# A nanobody against a bacterial YlbF family regulator

The target was a bacterial regulator of the YlbF family, and the sequence used may be just one domain of it. The site lay mostly on helices, with one adjoining loop, and mixed acidic, polar and hydrophobic side chains.

Target sequence: MKLLKLKTKDPEQASTLLQEAISNELKLIQTGIDQLQAEIRTFEQKYRQSSKEFFRKYQQGKAGDQSDFIDWAGLYQLLLDLRQESLQLKEIEICN

Starting nanobody sequence: QVQLQESGGGLVQAGGSLRLSCAASGTLFSTDVMGWYRQAPGKEREFVAAIDYRGNILYADSVKGRFTISRDNAKNTVYLQMNSLKPEDTAVYYCAVRRVSRSSGRITYYWGQGTQVTVSS

Here is the predicted structure of the unmutated complex.
Amino acid sequence: MKLLKLKTKDPEQASTLLQEAISNELKLIQTGIDQLQAEIRTFEQKYRQSSKEFFRKYQQGKAGDQSDFIDWAGLYQLLLDLRQESLQLKEIEICN
Amino acid sequence: QVQLQESGGGLVQAGGSLRLSCAASGTLFSTDVMGWYRQAPGKEREFVAAIDYRGNILYADSVKGRFTISRDNAKNTVYLQMNSLKPEDTAVYYCAVRRVSRSSGRITYYWGQGTQVTVSS
């Protein structure tokens, strides 16, 4: 765990505001994750294939050329990004 | 919101090469996917190539090994290097930006006006 140094005139107020900001962002990220999972499920049902398997082929240039594969890949990539952002925010410890 | 301008089309003999460029203006998101589609007379628009912001690339099988897509994120520009051109590559080539909403998952496409590529035998 590495420290991030922040300068402020009021550390306790800043700590409270930052904790509230992180909490609010995590709620928004979770809403996005839920919506993306719903959209992604339609592709998994249509192609009878998991998104993880599809995306591995897509990254290797081996997914094929169905017209909506770009949409599926974009949804899945965004889901992975939001999950990573959520994990990174949850790992922040504000020390006073 | 996003405006796209293609360039680099023209007339070329079979076996020749062309390089297409597409500059995007307006607001681009880091998650936007840029790509190329084409439409020959009397046919449906078909996918050619796409590149996402992480550098993942997808090609149509008909162009693999002959076409190369690349992206300059600093200039919001996507390129399509087309080698070993065939008469069946003759089409209007369209640049596209595909956007996914972070909150709803809705997908939106923005299209350029297209540039003509003609490959003579």

Nothing here was measured: all structures were predicted, and each effect reflects a computed assessment of the interface. Residues are numbered sequentially along each chain, not by an antibody scheme. Each candidate was compared with the parent sequence, meaning the best design up to that point. The starting nanobody could not be placed reliably on the target, so its residues had no known contacts.

## Across the three binding loops

The first candidate combined N56K in CDR2 with I107V in CDR3, adding a positive charge and shortening a hydrophobic side chain. It was expected to be a weaker binder. Its placement was also uncertain, and neither mutation could be blamed individually.

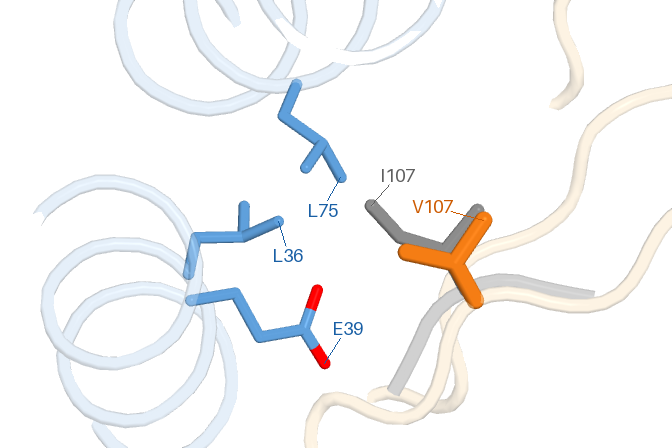
I107V near target L36, E39 and L75, with the old binder laid onto the new pose; in close-ups the old side chain is gray, the new one orange and target residues blue. The close-ups each come from a single predicted structure, whose polar contacts are dashed; the text goes by what most predictions agree on, which may be fewer bonds.

R54S exchanged a long, charged CDR2 side chain for a small polar one. Predicted binding stayed about the same. The model still found no dependable arrangement, so this said little about the arginine's role.

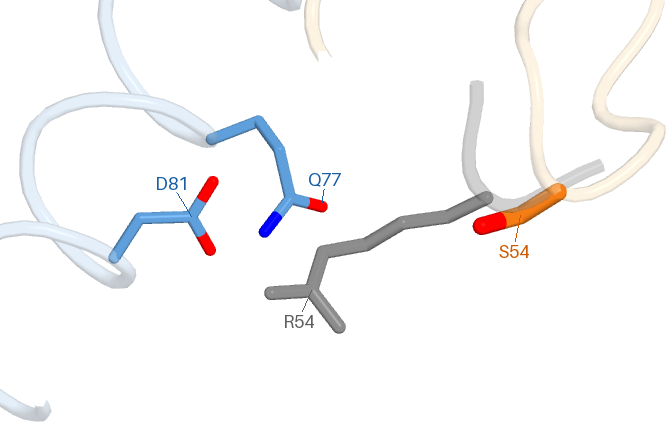
R54S beside target Q77 and D81.

In CDR3, V100Y put a large aromatic ring in place of a compact valine. A weaker binder was expected. The tyrosine may have been too bulky, but there were no trustworthy contacts to support that idea.

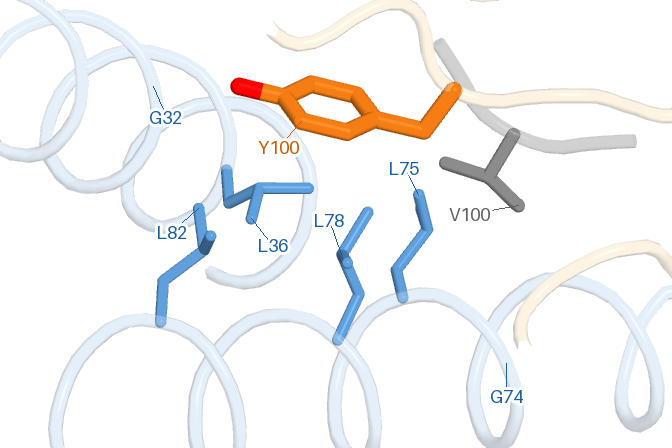
V100Y among target G32, L36, G74, L75, L78 and L82.

Next door, S101T added a methyl group while keeping the hydroxyl. This candidate was expected to bind about as well as the parent sequence. The threonine only grazed target L78, probably too lightly to matter.

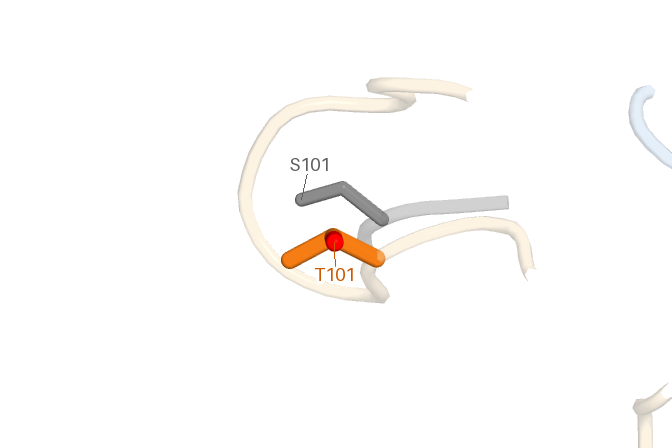
S101T, with no target residue near enough to draw.

T31G removed a side chain from CDR1. The prediction was essentially unchanged, and the nanobody's position remained unresolved. The starting design was therefore still the parent sequence.

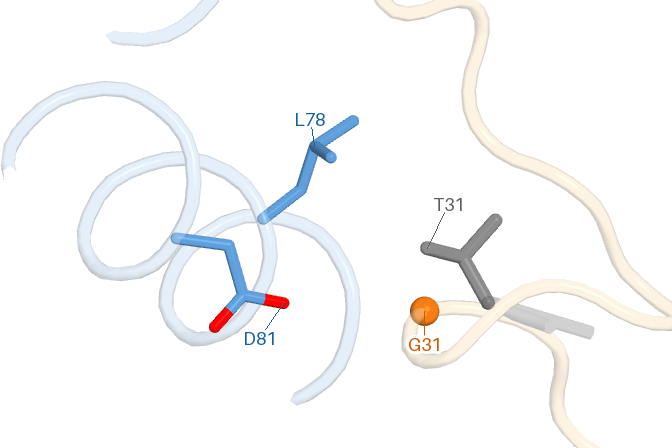
Binder mutation T31G near target L78 and D81.

G105A/Y109R altered CDR3 twice, giving a glycine a methyl group and replacing an aromatic residue with a cation. The result was expected to be a much stronger binder, and it became the parent sequence. The complex now had a defined geometry, in which A105 rested against target Q35, L36 and E39, and R109 formed a salt bridge with target D71. Alanine may have steadied the loop while filling a shallow space, and arginine plausibly suited the acidic surface. Because the mutations arrived together, their shares of the gain were unknown.

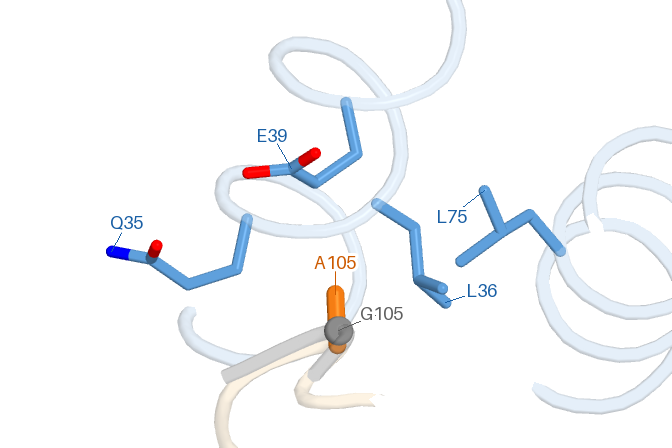
G105A with target Q35, L36, E39 and L75.

## CDR2 and the target's loop region

L58F enlarged a CDR2 leucine that lay against D65 and S67 in the target's loop. This candidate was expected to be a far weaker binder. It could no longer be positioned with confidence, suggesting that the rigid ring did not fit where leucine had.

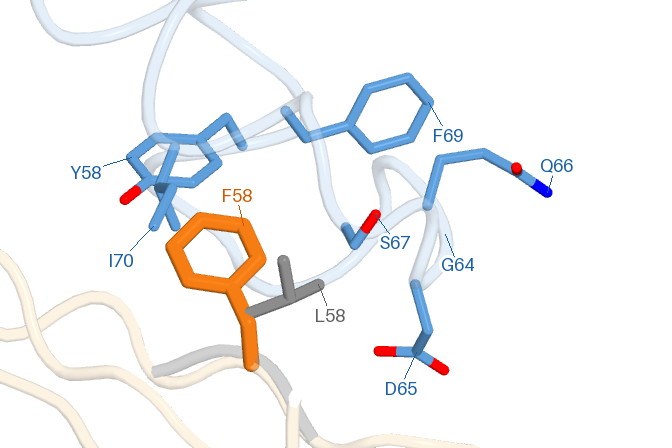
Binder mutation L58F, with the variant laid onto the earlier design's pose, near target Y58, D65, S67, F69 and I70.

N56G deleted a CDR2 side chain that had leaned on target Y58. The model pointed to a weaker binder. Glycine made no lasting contact, and its surroundings shifted. Binder L58 moved from target D65 to target Y58, binder K64 traded packing on D65 for a hydrogen bond to the backbone of target G61, and binder F47 left target S67. The asparagine had probably helped to seat this side of the nanobody.

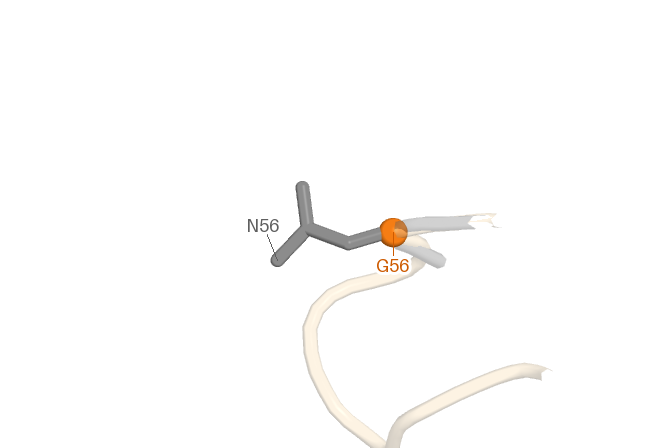
N56G, with the old binder laid onto the new pose and no target residue within drawing range.

Y53Q replaced a CDR2 tyrosine that had no consistent contact with the target. A stronger binder was expected, and the mutation was carried forward. The glutamine had no consistent contact either. Elsewhere, binder N56 gained packing on target Q59, while binder L58 and K64 let go of target D65, at the cost of the lysine's salt bridge. The benefit may have come indirectly from a change in how the loop settled, but the contacts did not clearly explain it.

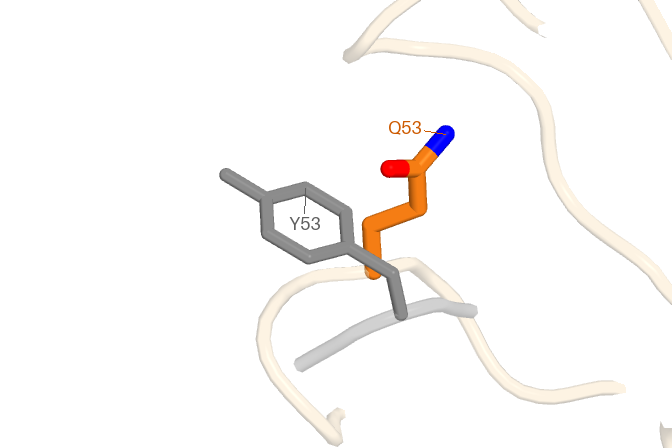
Y53Q, with no target residue close enough to appear.

L58F was then tried in this new parent sequence, where the leucine sat against target F69 and I70. Here the variant was expected to be a much weaker binder. The phenylalanine touched target Y58 and I70, and binder V100 reached target L75. However, binder F47 lost target S67, binder A50 lost target I70, and binder D52 lost its hydrogen bond to target Y58. Taken together, the two L58F candidates suggested that a ring here pushed neighboring residues out of place, even among hydrophobic partners.

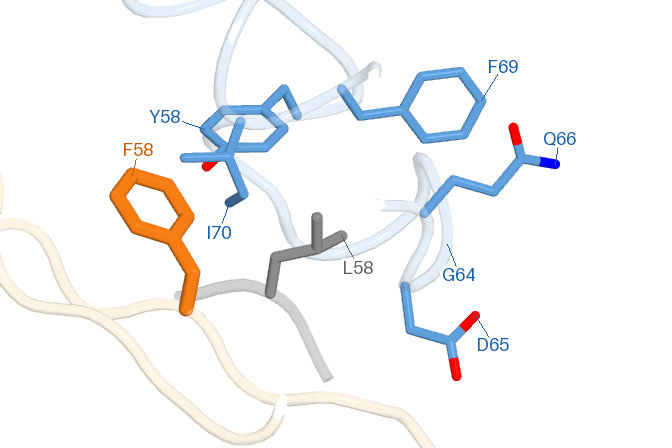
Binder mutation L58F among target Y58, G64, D65, Q66, F69 and I70.

## Along the target's helices

S104N lengthened a CDR3 residue that just brushed target Q35. Neither a stronger nor a weaker binder was expected. The asparagine made the same marginal contact, as might be anticipated at the rim of an interface, and the serine was kept.

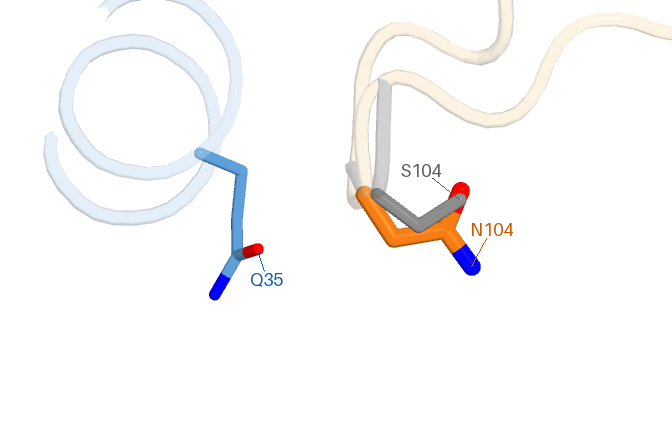
S104N next to target Q35.

V33A trimmed a CDR1 valine that had no stable partner on the target. This candidate was expected to be a stronger binder and took over as the parent sequence. Although smaller, the alanine packed against target I70. Binder L58 added contact with target Y58 and binder V100 with target G74, while binder R98 exchanged its salt bridge to target D71 for packing on that residue. Removing bulk probably allowed the surfaces to sit closer, which shows how a smaller side chain can create contact.

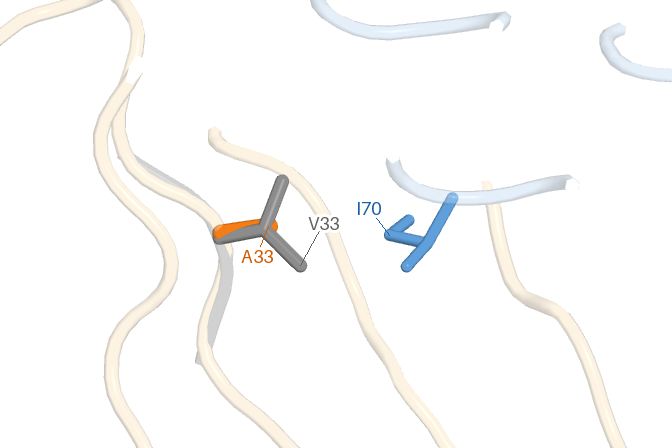
V33A facing target I70.

R54N replaced an arginine that now lay along target Q77 and formed a salt bridge with target D81. Expected binding hardly moved. The asparagine hydrogen-bonded to Q77, while the salt bridge disappeared along with the contact between binder T31 and target L78. The new bond may have compensated, or the ion pair may have been worth little, as is common when one is exposed to water. The parent sequence retained arginine.

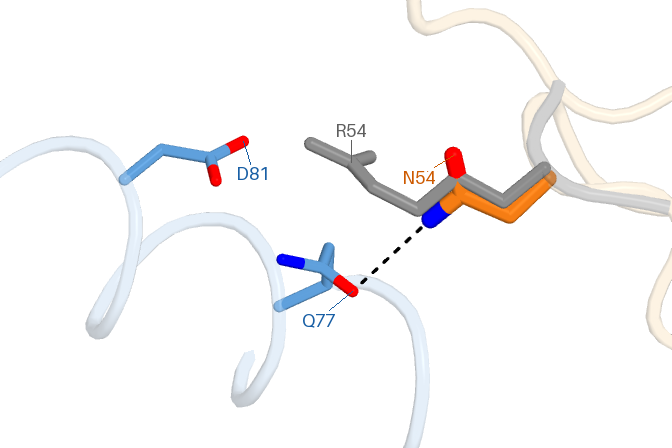
R54N with target Q77 and D81.

I107H put a polar ring in place of a CDR3 isoleucine that packed against target D71 and L75. The candidate was expected to be a weaker binder. Histidine reached the same partners, but binder L58 lost target Y58 and binder R98 no longer packed on D71. A flat, polar side chain was probably a poorer match for L75 and may have shifted the wider fit.

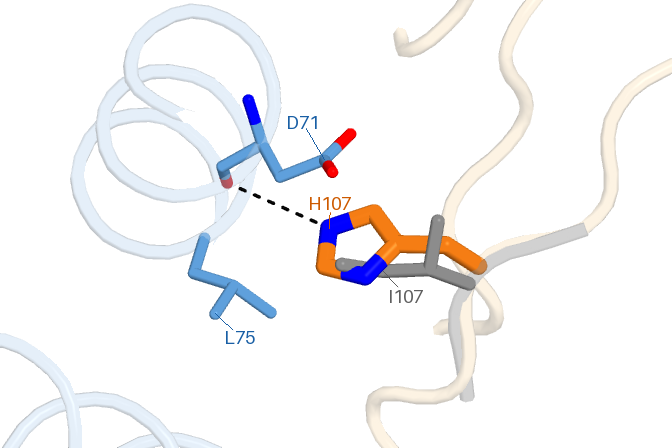
I107H against target D71 and L75.

L58M/S104D changed both the leucine nestled among target Y58, F69 and I70 and the serine at the fringe of target Q35. The pair was expected to bind much like the parent sequence and was not adopted. Both new residues kept their predecessors' contacts. Flexible methionine could apparently adapt where phenylalanine could not, although opposing effects of the two mutations could not be excluded.

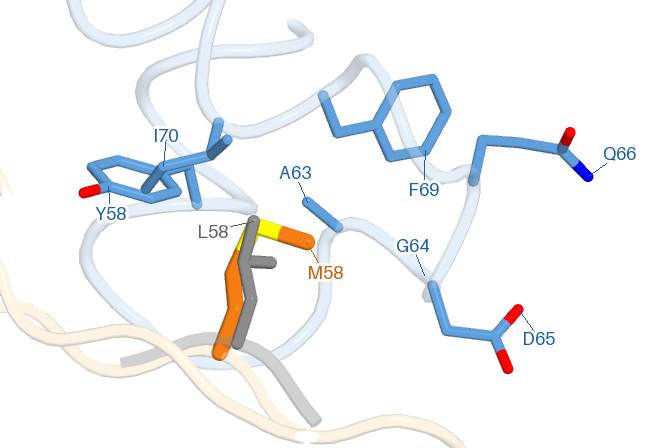
Binder mutation L58M surrounded by target Y58, A63, D65, F69 and I70.

R102G removed a CDR3 arginine that formed salt bridges with target E25 and E85 and lay across target L78. A far weaker binder was expected. Glycine had only faint contact with target G32, Q35, L36 and L78. The arginine had probably anchored the loop through both its charged tip and its long hydrocarbon stem, and glycine may also have made the backbone more mobile.

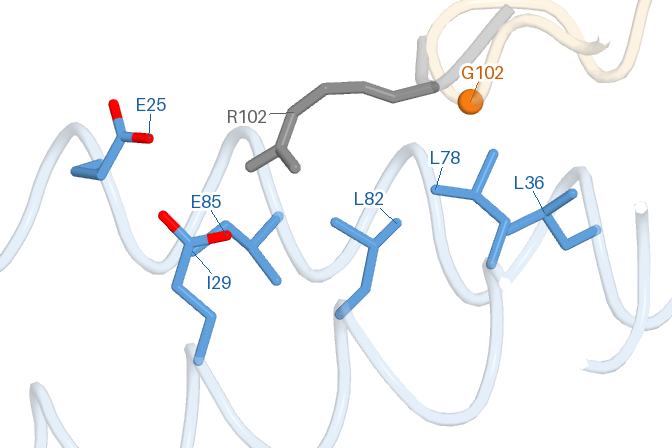
R102G near target E25, I29, L36, L78, L82 and E85.

## What this target wants from a binder

The best design overall carried V33A/Y53Q/G105A/Y109R. It had a confidently modelled interface and was expected to be a much stronger binder than the starting nanobody.

Final nanobody sequence: QVQLQESGGGLVQAGGSLRLSCAASGTLFSTDAMGWYRQAPGKEREFVAAIDQRGNILYADSVKGRFTISRDNAKNTVYLQMNSLKPEDTAVYYCAVRRVSRSSARITRYWGQGTQVTVSS

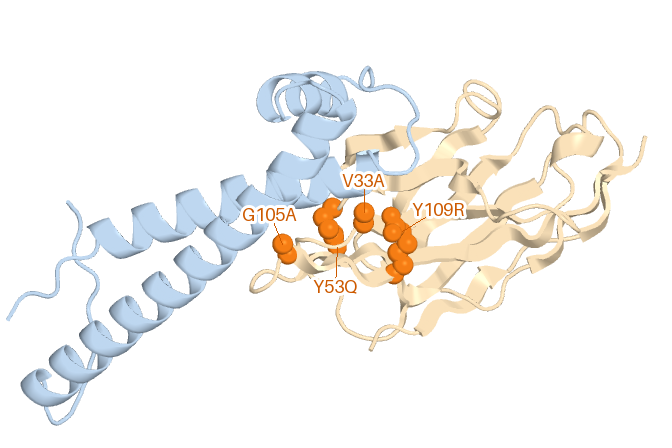
The whole final complex, with the target pale blue, the binder pale orange and side chains that differ from the start shown as orange spheres.

The predictions favored a CDR3 that combined positive charge with compact hydrophobic packing. Binder R102, reaching target E25 and E85, was the clearest case for a long cationic side chain. Binder R109 at target D71 and the small A105 against target Q35, L36 and E39 were favored as a pair. Aliphatic residues suited the helical surface, with binder V100 on target G74 and L78 and binder I107 on target L75.

Around target Y58, F69 and I70, the predictions favored a close fit: alanine at binder position 33, leucine or perhaps methionine at 58, and asparagine at 56. Binder F47, A50, D52 and R98 also contacted this region but were never varied. Glutamine was preferred to tyrosine at binder position 53, apparently indirectly, while positions 54 and 104 tolerated the polar alternatives tried.

The changes to avoid, according to the predictions, were rings at binder positions 58 and 107, probably a ring at 100, and glycine at 56 or especially 102.